Target, a bacterial PqqD family protein: MTTGTKIYEGGRGLGGAQVTVDGQPLDPRFDVRTFSPMGFEWTYEGDAPRQLALALLCDHLGDPARALALTEDFMRRVVAELDNAWMLTSEEIEAALPR
Starting binder, a nanobody: QVQLVESGGGLVQPGGSLRLSCAASGFTSDDYLMYWVRQAPGKGPEWLSHMNVKTGSTKYTDSVKGRFTISRDNAKNTLYLQMNSLKPDDTAVYYCVARKVLDLRRKYWGQGTQVTVSS

The two are predicted to dock like this:
């Protein structure tokens, strides 16, 4: 089992937007910061997309302070560009981070 | 232009095997992610497995882990899905999908190939 590789998926169902990491619901990390109490969105820039960016970065990095610092740029470059149904690998999240 | 053509589907008995092929063309680089998705009747699409073309890295969803194997023949630009120990629940249309790493809006889909697992 590759311990560092994860699959993040998002889509829209009868209950609205759903995001998973390796098949489990992604924690929105409201404990770190609440940009949107209604949860996740994507395909545009805004507070719900910021929440998704934060959640993805928190899960990938395991460092909430670094995740917060990267949230705005990641939201604009990645989350805003997602399709309505999407899949990201942890390798792609890493590749999108600044050096 | 990227094009993907799947083949190898068919009717097979439970416990049987099939190998799906996805002939790819039009890649301008090696920074593509290729993956298999299936869609069963009345269900949404289900991601099964991916391969990073550049690194060779692979991952499987839990429902197919140990039964399905993704592989690629670089000389033929062909992605494979070896499916063993097939179950009726594996009945679906299987799609090959590709996109550039981090080109998140432009996905290329094949036409799909039907797999039916039935007695």
């Amino acid at each position: 089992m590759t311990t560092g590789t994860k699959i993040y998926e998002g889509g829209r169902g009868l209950g609205g937007a759903q995001v998973t990491v390796d098949g489990q619901p992604l924690d929105p990390r409201f404990d770190v910061r609440t940009f949107s109490p209604m949860g996740f969105e994507w395909t545009y820039e805004g507070d719900a997309p910021r929440q998704l960016a934060l959640a993805l970065l928190c899960d990938h990095l395991g460092d909430p302070a670094r995740a917060l610092a990267l949230t705005e740029d990641f939201m604009r470059r990645v989350v805003a560009e997602l399709d309505n149904a999407w899949m990201l690998t942890s390798e792609e999240i890493e590749a999108a981070l600044p050096r | 232009q990227v094009q993907l053509v799947e083949s190898g589907g068919g009717l097979v008995q439970p416990g049987g095997s099939l190998r799906l092929s996805c002939a790819a063309s039009g890649f301008t680089s090696d920074d593509y992610l290729m993956y298999w998705v299936r869609q069963a009747p009345g269900k949404g699409p289900e991601w099964l497995s991916h391969m990073n073309v550049k690194t060779g890295s692979t991952k499987y969803t839990d429902s197919v882990k140990g039964r399905f194997t993704i592989s690629r023949d670089n000389a033929k630009n062909t992605l494979y899905l070896q499916m063993n120990s097939l179950k009726p629940d594996d009945t679906a249309v299987y799609y090959c999908v590709a996109r550039k790493v981090l080109d998140l809006r432009r996905k290329y889909w094949g036409q799909g190939t039907q797999v039916t697992v039935s007695s």

Both chains are numbered sequentially along the sequences shown, so the nanobody numbers follow no antibody scheme. Every structure and every effect on binding described here was computed by a prediction model; these are reasonable guesses, not measurements.

The site on the target combined a greasy strip with an acidic rim. Ile7, Met87, Leu88 and Thr89 lay on strands, Val78, Ala95 and Ala96 on helices, and Leu82 in a loop. Around them sat Asp22, Glu81, Glu91 and Glu92. In the starting model, the binder's Arg99 paired with Glu92, Lys59 with Asp22 and Arg105 with Glu81, while its Leu104 sat against Val78, Leu82 and Leu88.

## Mutant 1: positions 50 and 57

The edits were His50 to Tyr and Ser57 to Gln, both in CDR2. Together they were predicted to weaken binding, so the starting design remained the working design. His50 had rested on the target's Ile7 and Thr89; Tyr50 kept both, added Thr5 and hydrogen-bonded to Glu91. Ser57 had hydrogen-bonded to Glu91, and Gln57 did so too while also reaching Thr5. The modelled contacts looked richer, so they do not explain the result.

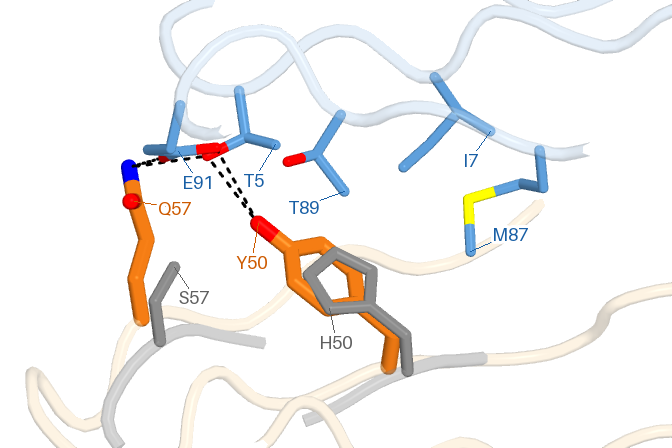
His50 to Tyr and Ser57 to Gln on the binder, with the old side chains in gray, the new ones in orange, and target residues Thr5, Ile7, Met87, Thr89 and Glu91 in blue. In every panel, a dashed line is a polar contact in that particular model; a bond that most other predictions lack is treated as absent in the text.

## Mutant 2: position 33

The edit was Leu33 to Ile, in CDR1. It was predicted to weaken binding greatly and was not kept. Leu33 had leaned on the target's Glu92, whereas the model could not place Ile33 reliably. The two side chains are equally greasy and equal in size, differing only in where they branch, so simple chemistry offers no firm reason for so large a drop.

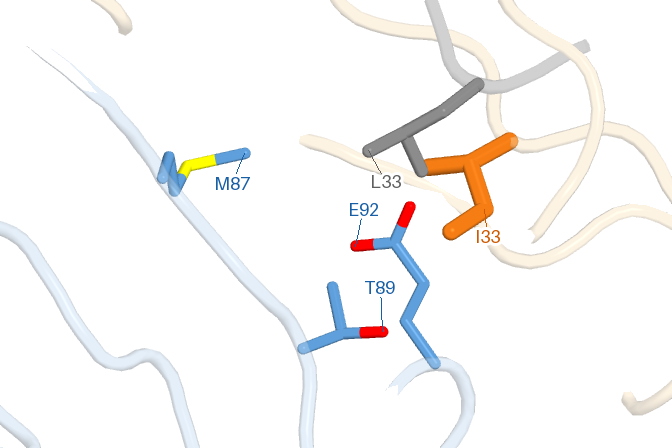
Leu33 to Ile on the binder, near target residues Met87, Thr89 and Glu92.

## Mutant 3: position 50

The edit was His50 to Val. Binding was predicted to diminish sharply, and the working design stayed unchanged. His50 had covered Ile7 and Thr89 on the target; with Val50, no dependable arrangement emerged. Valine is smaller and lacks a polar group on its side chain, so it may have been too small to cover this patch.

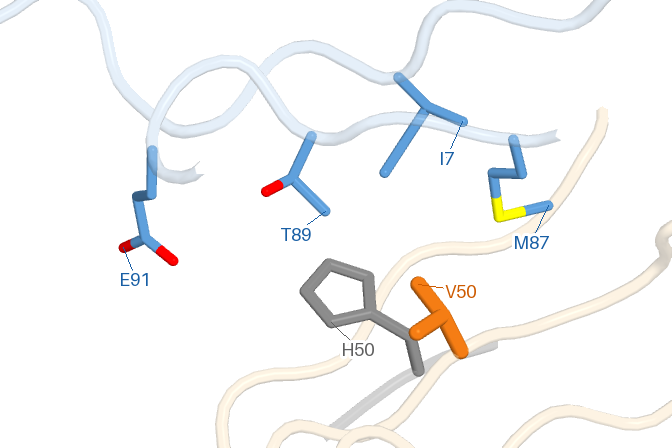
His50 to Val on the binder, beside target residues Ile7, Met87, Thr89 and Glu91.

## Mutant 4: positions 33, 52 and 104

The edits were Leu33 to Ile, Asn52 to Ser and Leu104 to Phe. As a set they were predicted to strengthen binding, and all three were carried into the working design. Ile33 now rested on the target's Glu92, as Leu33 had. Ser52 hydrogen-bonded to Glu91, which Asn52 had scarcely met, while Ser57 lost its own bond to that residue. Phe104 kept Leu104's three greasy neighbors, Val78, Leu82 and Leu88, and its larger ring may have filled that pocket better. The three edits came together, so none can be credited alone.

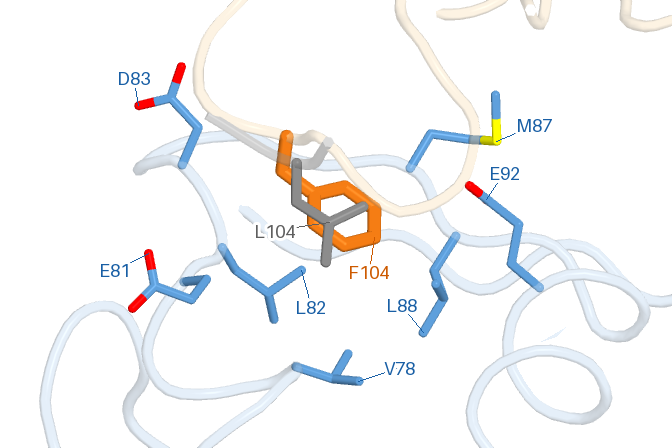
Leu104 to Phe on the binder, among target residues Val78, Glu81, Leu82, Asp83, Met87, Leu88 and Glu92.

## Mutant 5: positions 35, 57 and 104

The edits were Tyr35 to Phe, Ser57 to Asp and Phe104 back to Leu. The combination was predicted to weaken binding by a wide margin, and none was kept. Before the change, Tyr35 lay against the target's Met87, Ser57 brushed Thr5, and Phe104 filled the pocket of Val78, Leu82 and Leu88. None of the three replacements had a trustworthy position. Asp57 brought a negative charge to an already acidic site, which may have hurt, but the edits cannot be separated.

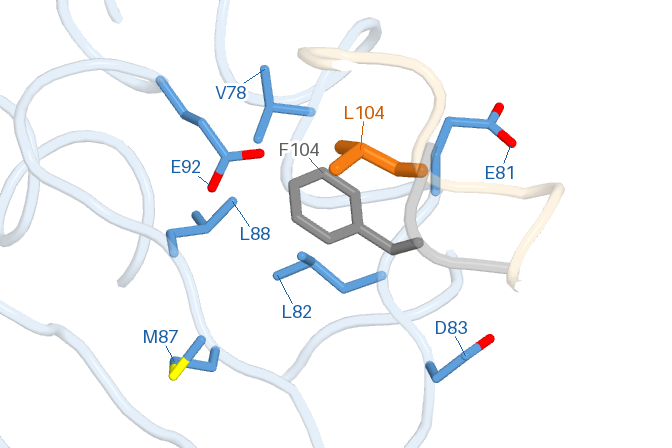
Phe104 to Leu on the binder, among target residues Val78, Glu81, Leu82, Asp83, Met87, Leu88 and Glu92.

## Mutant 6: positions 55 and 99

The edits were Thr55 to Leu and Arg99 to Tyr. Predicted binding fell heavily, and the working design stood. Thr55 had made only slight contact with the target's Glu91. Arg99 had done much more, forming a salt bridge with Glu92 and a side-chain hydrogen bond to the backbone of Met87. Tyrosine carries no positive charge to pair with Glu92, a likely part of the loss, though Leu55 may have contributed.

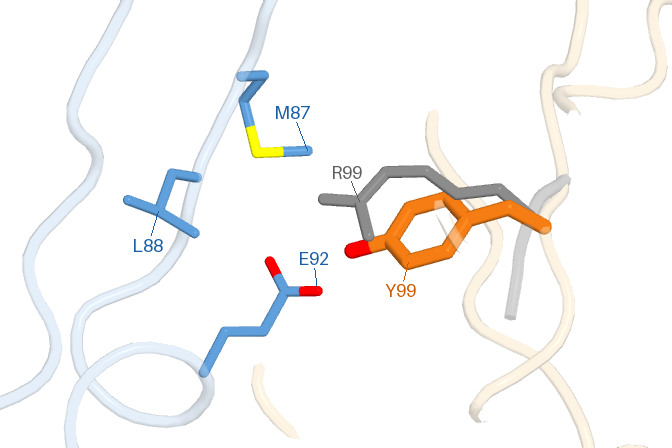
Arg99 to Tyr on the binder, with the mutant laid onto the earlier design's pose, near target residues Met87, Leu88 and Glu92.

## Mutant 7: positions 35 and 99

The edits were Tyr35 to Asn and Arg99 to Lys. This pair, too, was predicted to diminish binding strongly, and neither edit was kept. Lys99 preserved the positive charge facing the target's Glu92, so lost charge cannot be the explanation. Asn35 replaced an aromatic ring against Met87 with a small polar group, which probably suited that greasy neighbor less well. Neither new side chain was placed with confidence, and the shares of blame remain unknown.

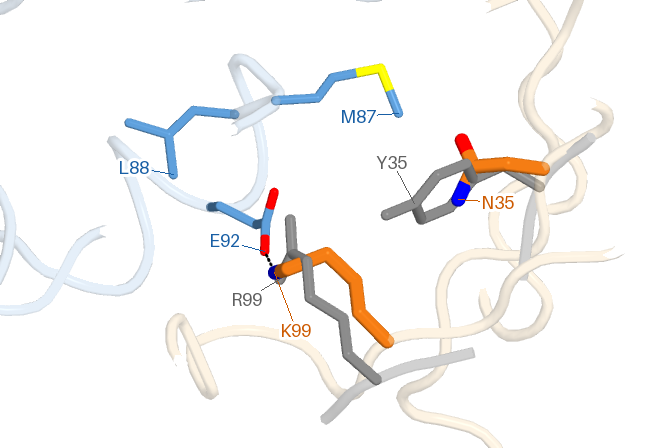
Arg99 to Lys and Tyr35 to Asn on the binder, near target residues Met87, Leu88 and Glu92.

## Mutant 8: positions 33 and 52

The edits were Ile33 to Val and Ser52 back to Asn. They were predicted to weaken binding greatly, leaving Ile33 and Ser52 in the working design. Ile33 had rested on the target's Glu92 and Ser52 had hydrogen-bonded to Glu91; neither replacement settled into a reliable position. Losing the Ser52 bond may have mattered, but Val33 changed at the same time.

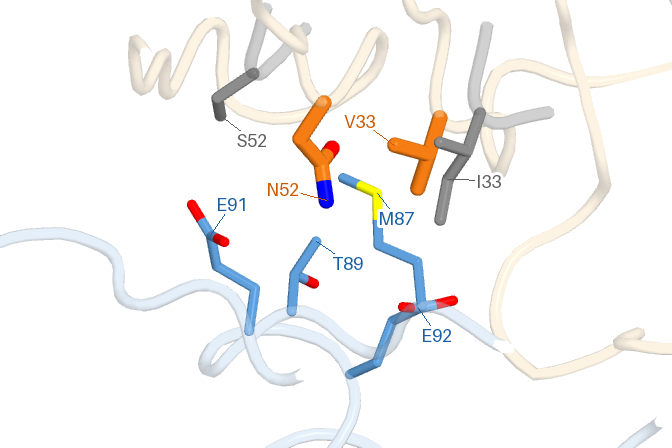
Ile33 to Val and Ser52 to Asn on the binder, near target residues Met87, Thr89, Glu91 and Glu92.

## Mutant 9: positions 59 and 102

The edits were Lys59 to Ile and Leu102 to Lys. The model predicted much weaker binding, and both were dropped. Lys59 had touched the target's Ile7 and formed a salt bridge with Asp22, which an uncharged isoleucine cannot do. Leu102 had covered Glu92, Ala95 and Ala96, with its backbone hydrogen-bonded to Glu92. The lost charge at position 59 is a plausible cause, but the test does not isolate it.

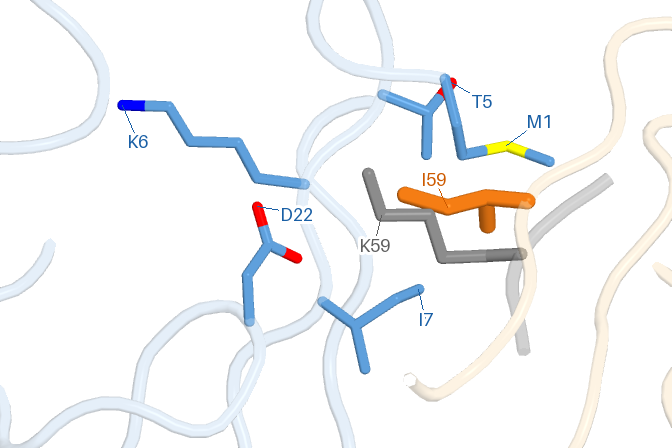
Lys59 to Ile on the binder, near target residues Met1, Thr5, Lys6, Ile7 and Asp22.

## Mutant 10: position 57

The edit was Ser57 to Gln. On its own in this background, it was predicted to boost binding, and Gln57 joined the working design. Ser57 had only grazed the target's Thr5. Gln57 lay against Gly4 and hydrogen-bonded to Thr5, including its backbone. The likely reason is reach: glutamine is longer than serine and still polar.

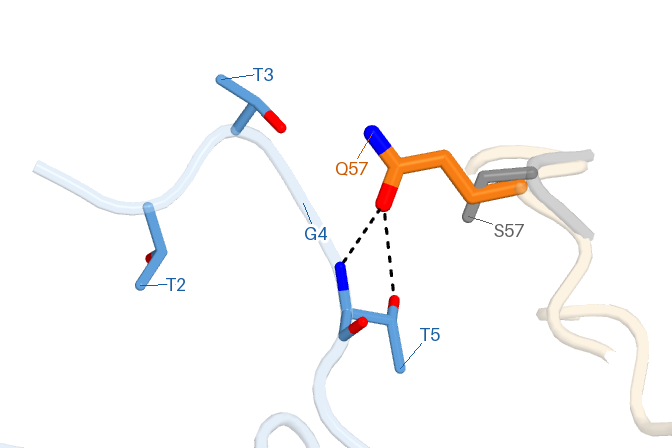
Ser57 to Gln on the binder, near target residues Thr2, Thr3, Gly4 and Thr5.

## Mutant 11: positions 59, 102 and 107

The edits were Lys59 to Ser, Leu102 to Phe and Lys107 to Phe. Binding was predicted to weaken severely, and all three were rejected. Lys59 had paired with the target's Asp22 and hydrogen-bonded to the backbone of Thr5; Lys107 had hydrogen-bonded to the backbone of Ala85. Leu102 had covered Glu92, Ala95 and Ala96. Removing two positive charges from an interface with an acidic target probably hurt, though Phe102 could also have been responsible.

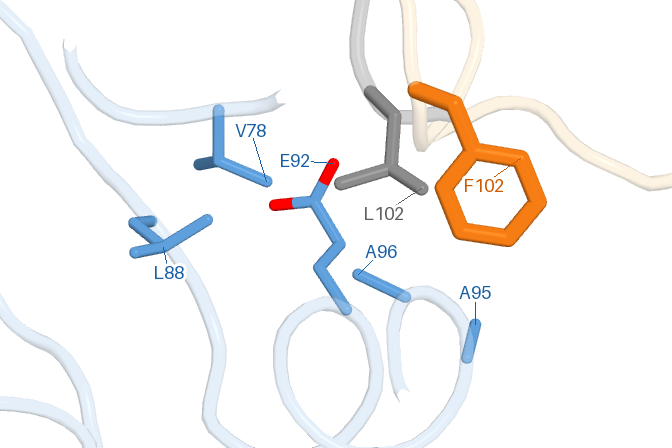
Leu102 to Phe on the binder, with the mutant laid onto the earlier design's pose, near target residues Val78, Leu88, Glu92, Ala95 and Ala96.

## Mutant 12: positions 30 and 50

The edits were Asp30 to Ser and His50 to Tyr. Together they were predicted to strengthen binding, and both entered the working design. Residue 30 had no steady contact with the target before or after. His50 had touched only Ile7; Tyr50 covered Thr5, Ile7 and Thr89 and hydrogen-bonded to Glu91, as its larger, polar-tipped ring might allow. Arg105 lost its salt bridge with Glu81. The pair alone does not show which edit mattered.

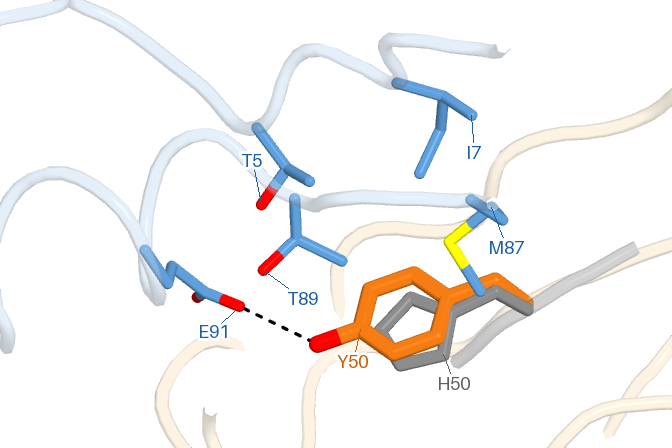
His50 to Tyr on the binder, near target residues Thr5, Ile7, Met87, Thr89 and Glu91.

## Mutant 13: position 104

The edit was Phe104 to Tyr. It was predicted to weaken binding greatly, so Phe104 stayed. Tyr104 still met the target's Val78, Leu82 and Leu88, added Glu81, and was accompanied by a restored salt bridge between Arg105 and Glu81. The contact pattern therefore does not account for the drop. One possibility is that tyrosine's added hydroxyl was unwelcome in a greasy pocket.

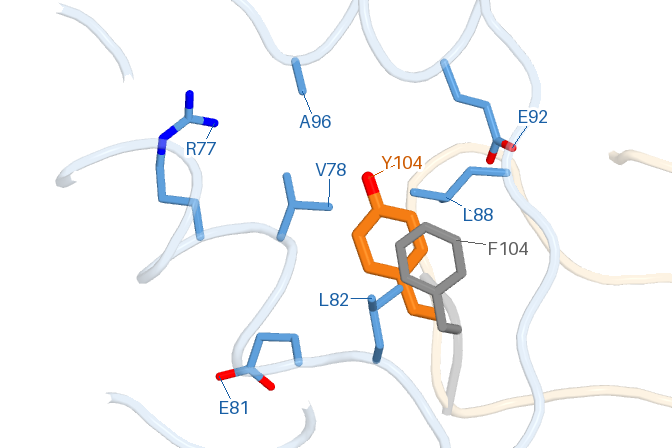
Phe104 to Tyr on the binder, among target residues Arg77, Val78, Glu81, Leu82, Leu88, Glu92 and Ala96.

## Mutant 14: position 50

The edit was Tyr50 back to His. It was predicted to diminish binding, and Tyr50 was retained. His50 touched only the target's Ile7, giving up Thr5, Thr89 and the hydrogen bond to Glu91. Arg105 regained its salt bridge with Glu81, but this did not make up the difference. With Ser30 left in place, this test isolated position 50 and supported the larger tyrosine in this background.

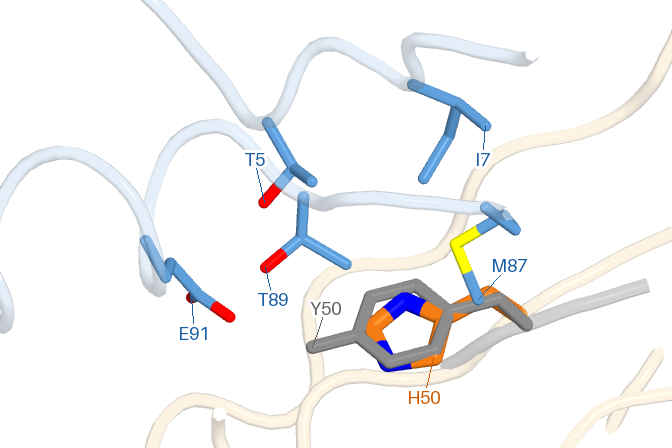
Tyr50 to His on the binder, near target residues Thr5, Ile7, Met87, Thr89 and Glu91.

## Mutant 15: positions 52, 99 and 104

The edits were Ser52 to Leu, Arg99 to Lys and Phe104 to Ile. Together they were predicted to weaken binding by a large margin, and the working design did not change. Ser52 had hydrogen-bonded to the target's Glu91, which leucine's side chain cannot do. Lys99 kept its charge, and Ile104 stayed greasy but lost the aromatic ring. No new side chain had a reliable position, and the three effects cannot be told apart.

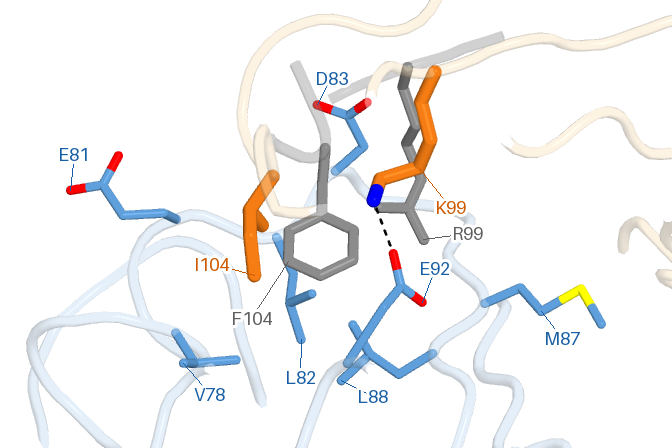
Phe104 to Ile and Arg99 to Lys on the binder, among target residues Val78, Glu81, Leu82, Asp83, Met87, Leu88 and Glu92.

## Mutant 16: position 102

The edit was Leu102 to Phe, this time alone. It was predicted to weaken binding greatly, and Leu102 stayed. Phe102 still covered the target's Glu92, Ala95 and Ala96, but the hydrogen bond from residue 102's backbone to Glu92 disappeared. The bulkier ring may have disturbed that bond, even as Arg105 regained its salt bridge with Glu81.

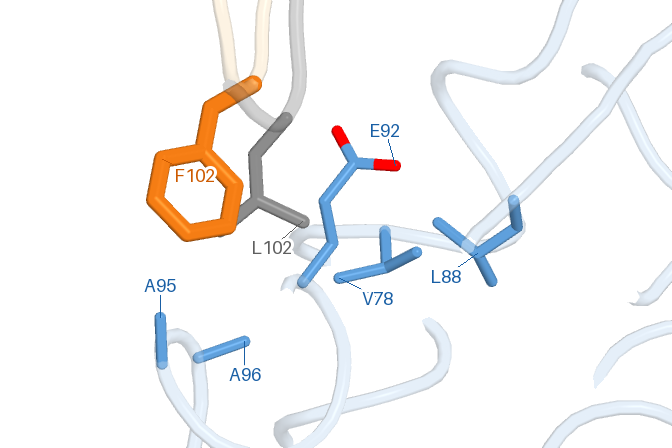
Leu102 to Phe on the binder, near target residues Val78, Leu88, Glu92, Ala95 and Ala96.

## The final design

The best design was the one formed in mutant 12, carrying Ser30, Ile33, Tyr50, Ser52, Gln57 and Phe104. It was predicted to bind far more strongly than the start, with moderate confidence in the modelled interface.

Final binder: QVQLVESGGGLVQPGGSLRLSCAASGFTSSDYIMYWVRQAPGKGPEWLSYMSVKTGQTKYTDSVKGRFTISRDNAKNTLYLQMNSLKPDDTAVYYCVARKVLDFRRKYWGQGTQVTVSS

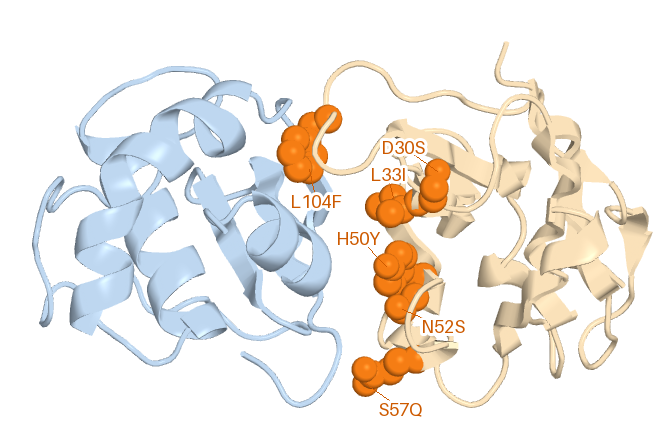
The whole final complex, with the target in pale blue, the binder in pale orange, and the side chains that differ from the start as orange spheres.

## What this target wants from a binder

The predictions favored a greasy core ringed by positive and polar groups. At position 104, phenylalanine suited the pocket of Val78, Leu82 and Leu88; tyrosine failed there on its own, while leucine and isoleucine failed only in company. Position 102 favored leucine, and phenylalanine was a clear step down.

Position 50 favored tyrosine over histidine in the later background, and valine did badly in the starting one. Glutamine at 57 helped once the earlier changes were in place, yet Tyr50 and Gln57 together had disappointed at the outset, so background matters. The same caution covers Ile33, poor alone but accepted in a set. Serine at 52 offered Glu91 a hydrogen bond, though its own share was never isolated.

Around the rim, the predictions favored keeping Arg99 opposite Glu92, Lys59 opposite Asp22, and Lys107 near Asp83 and Ala85. Every mutant that replaced one of them fared much worse, but always alongside other edits. Tyr35 against Met87 earned the same qualified support. The choices to avoid were extra polarity in the pocket at 104, extra bulk at 102 and, more tentatively, loss of positive charge at the rim or new negative charge near it.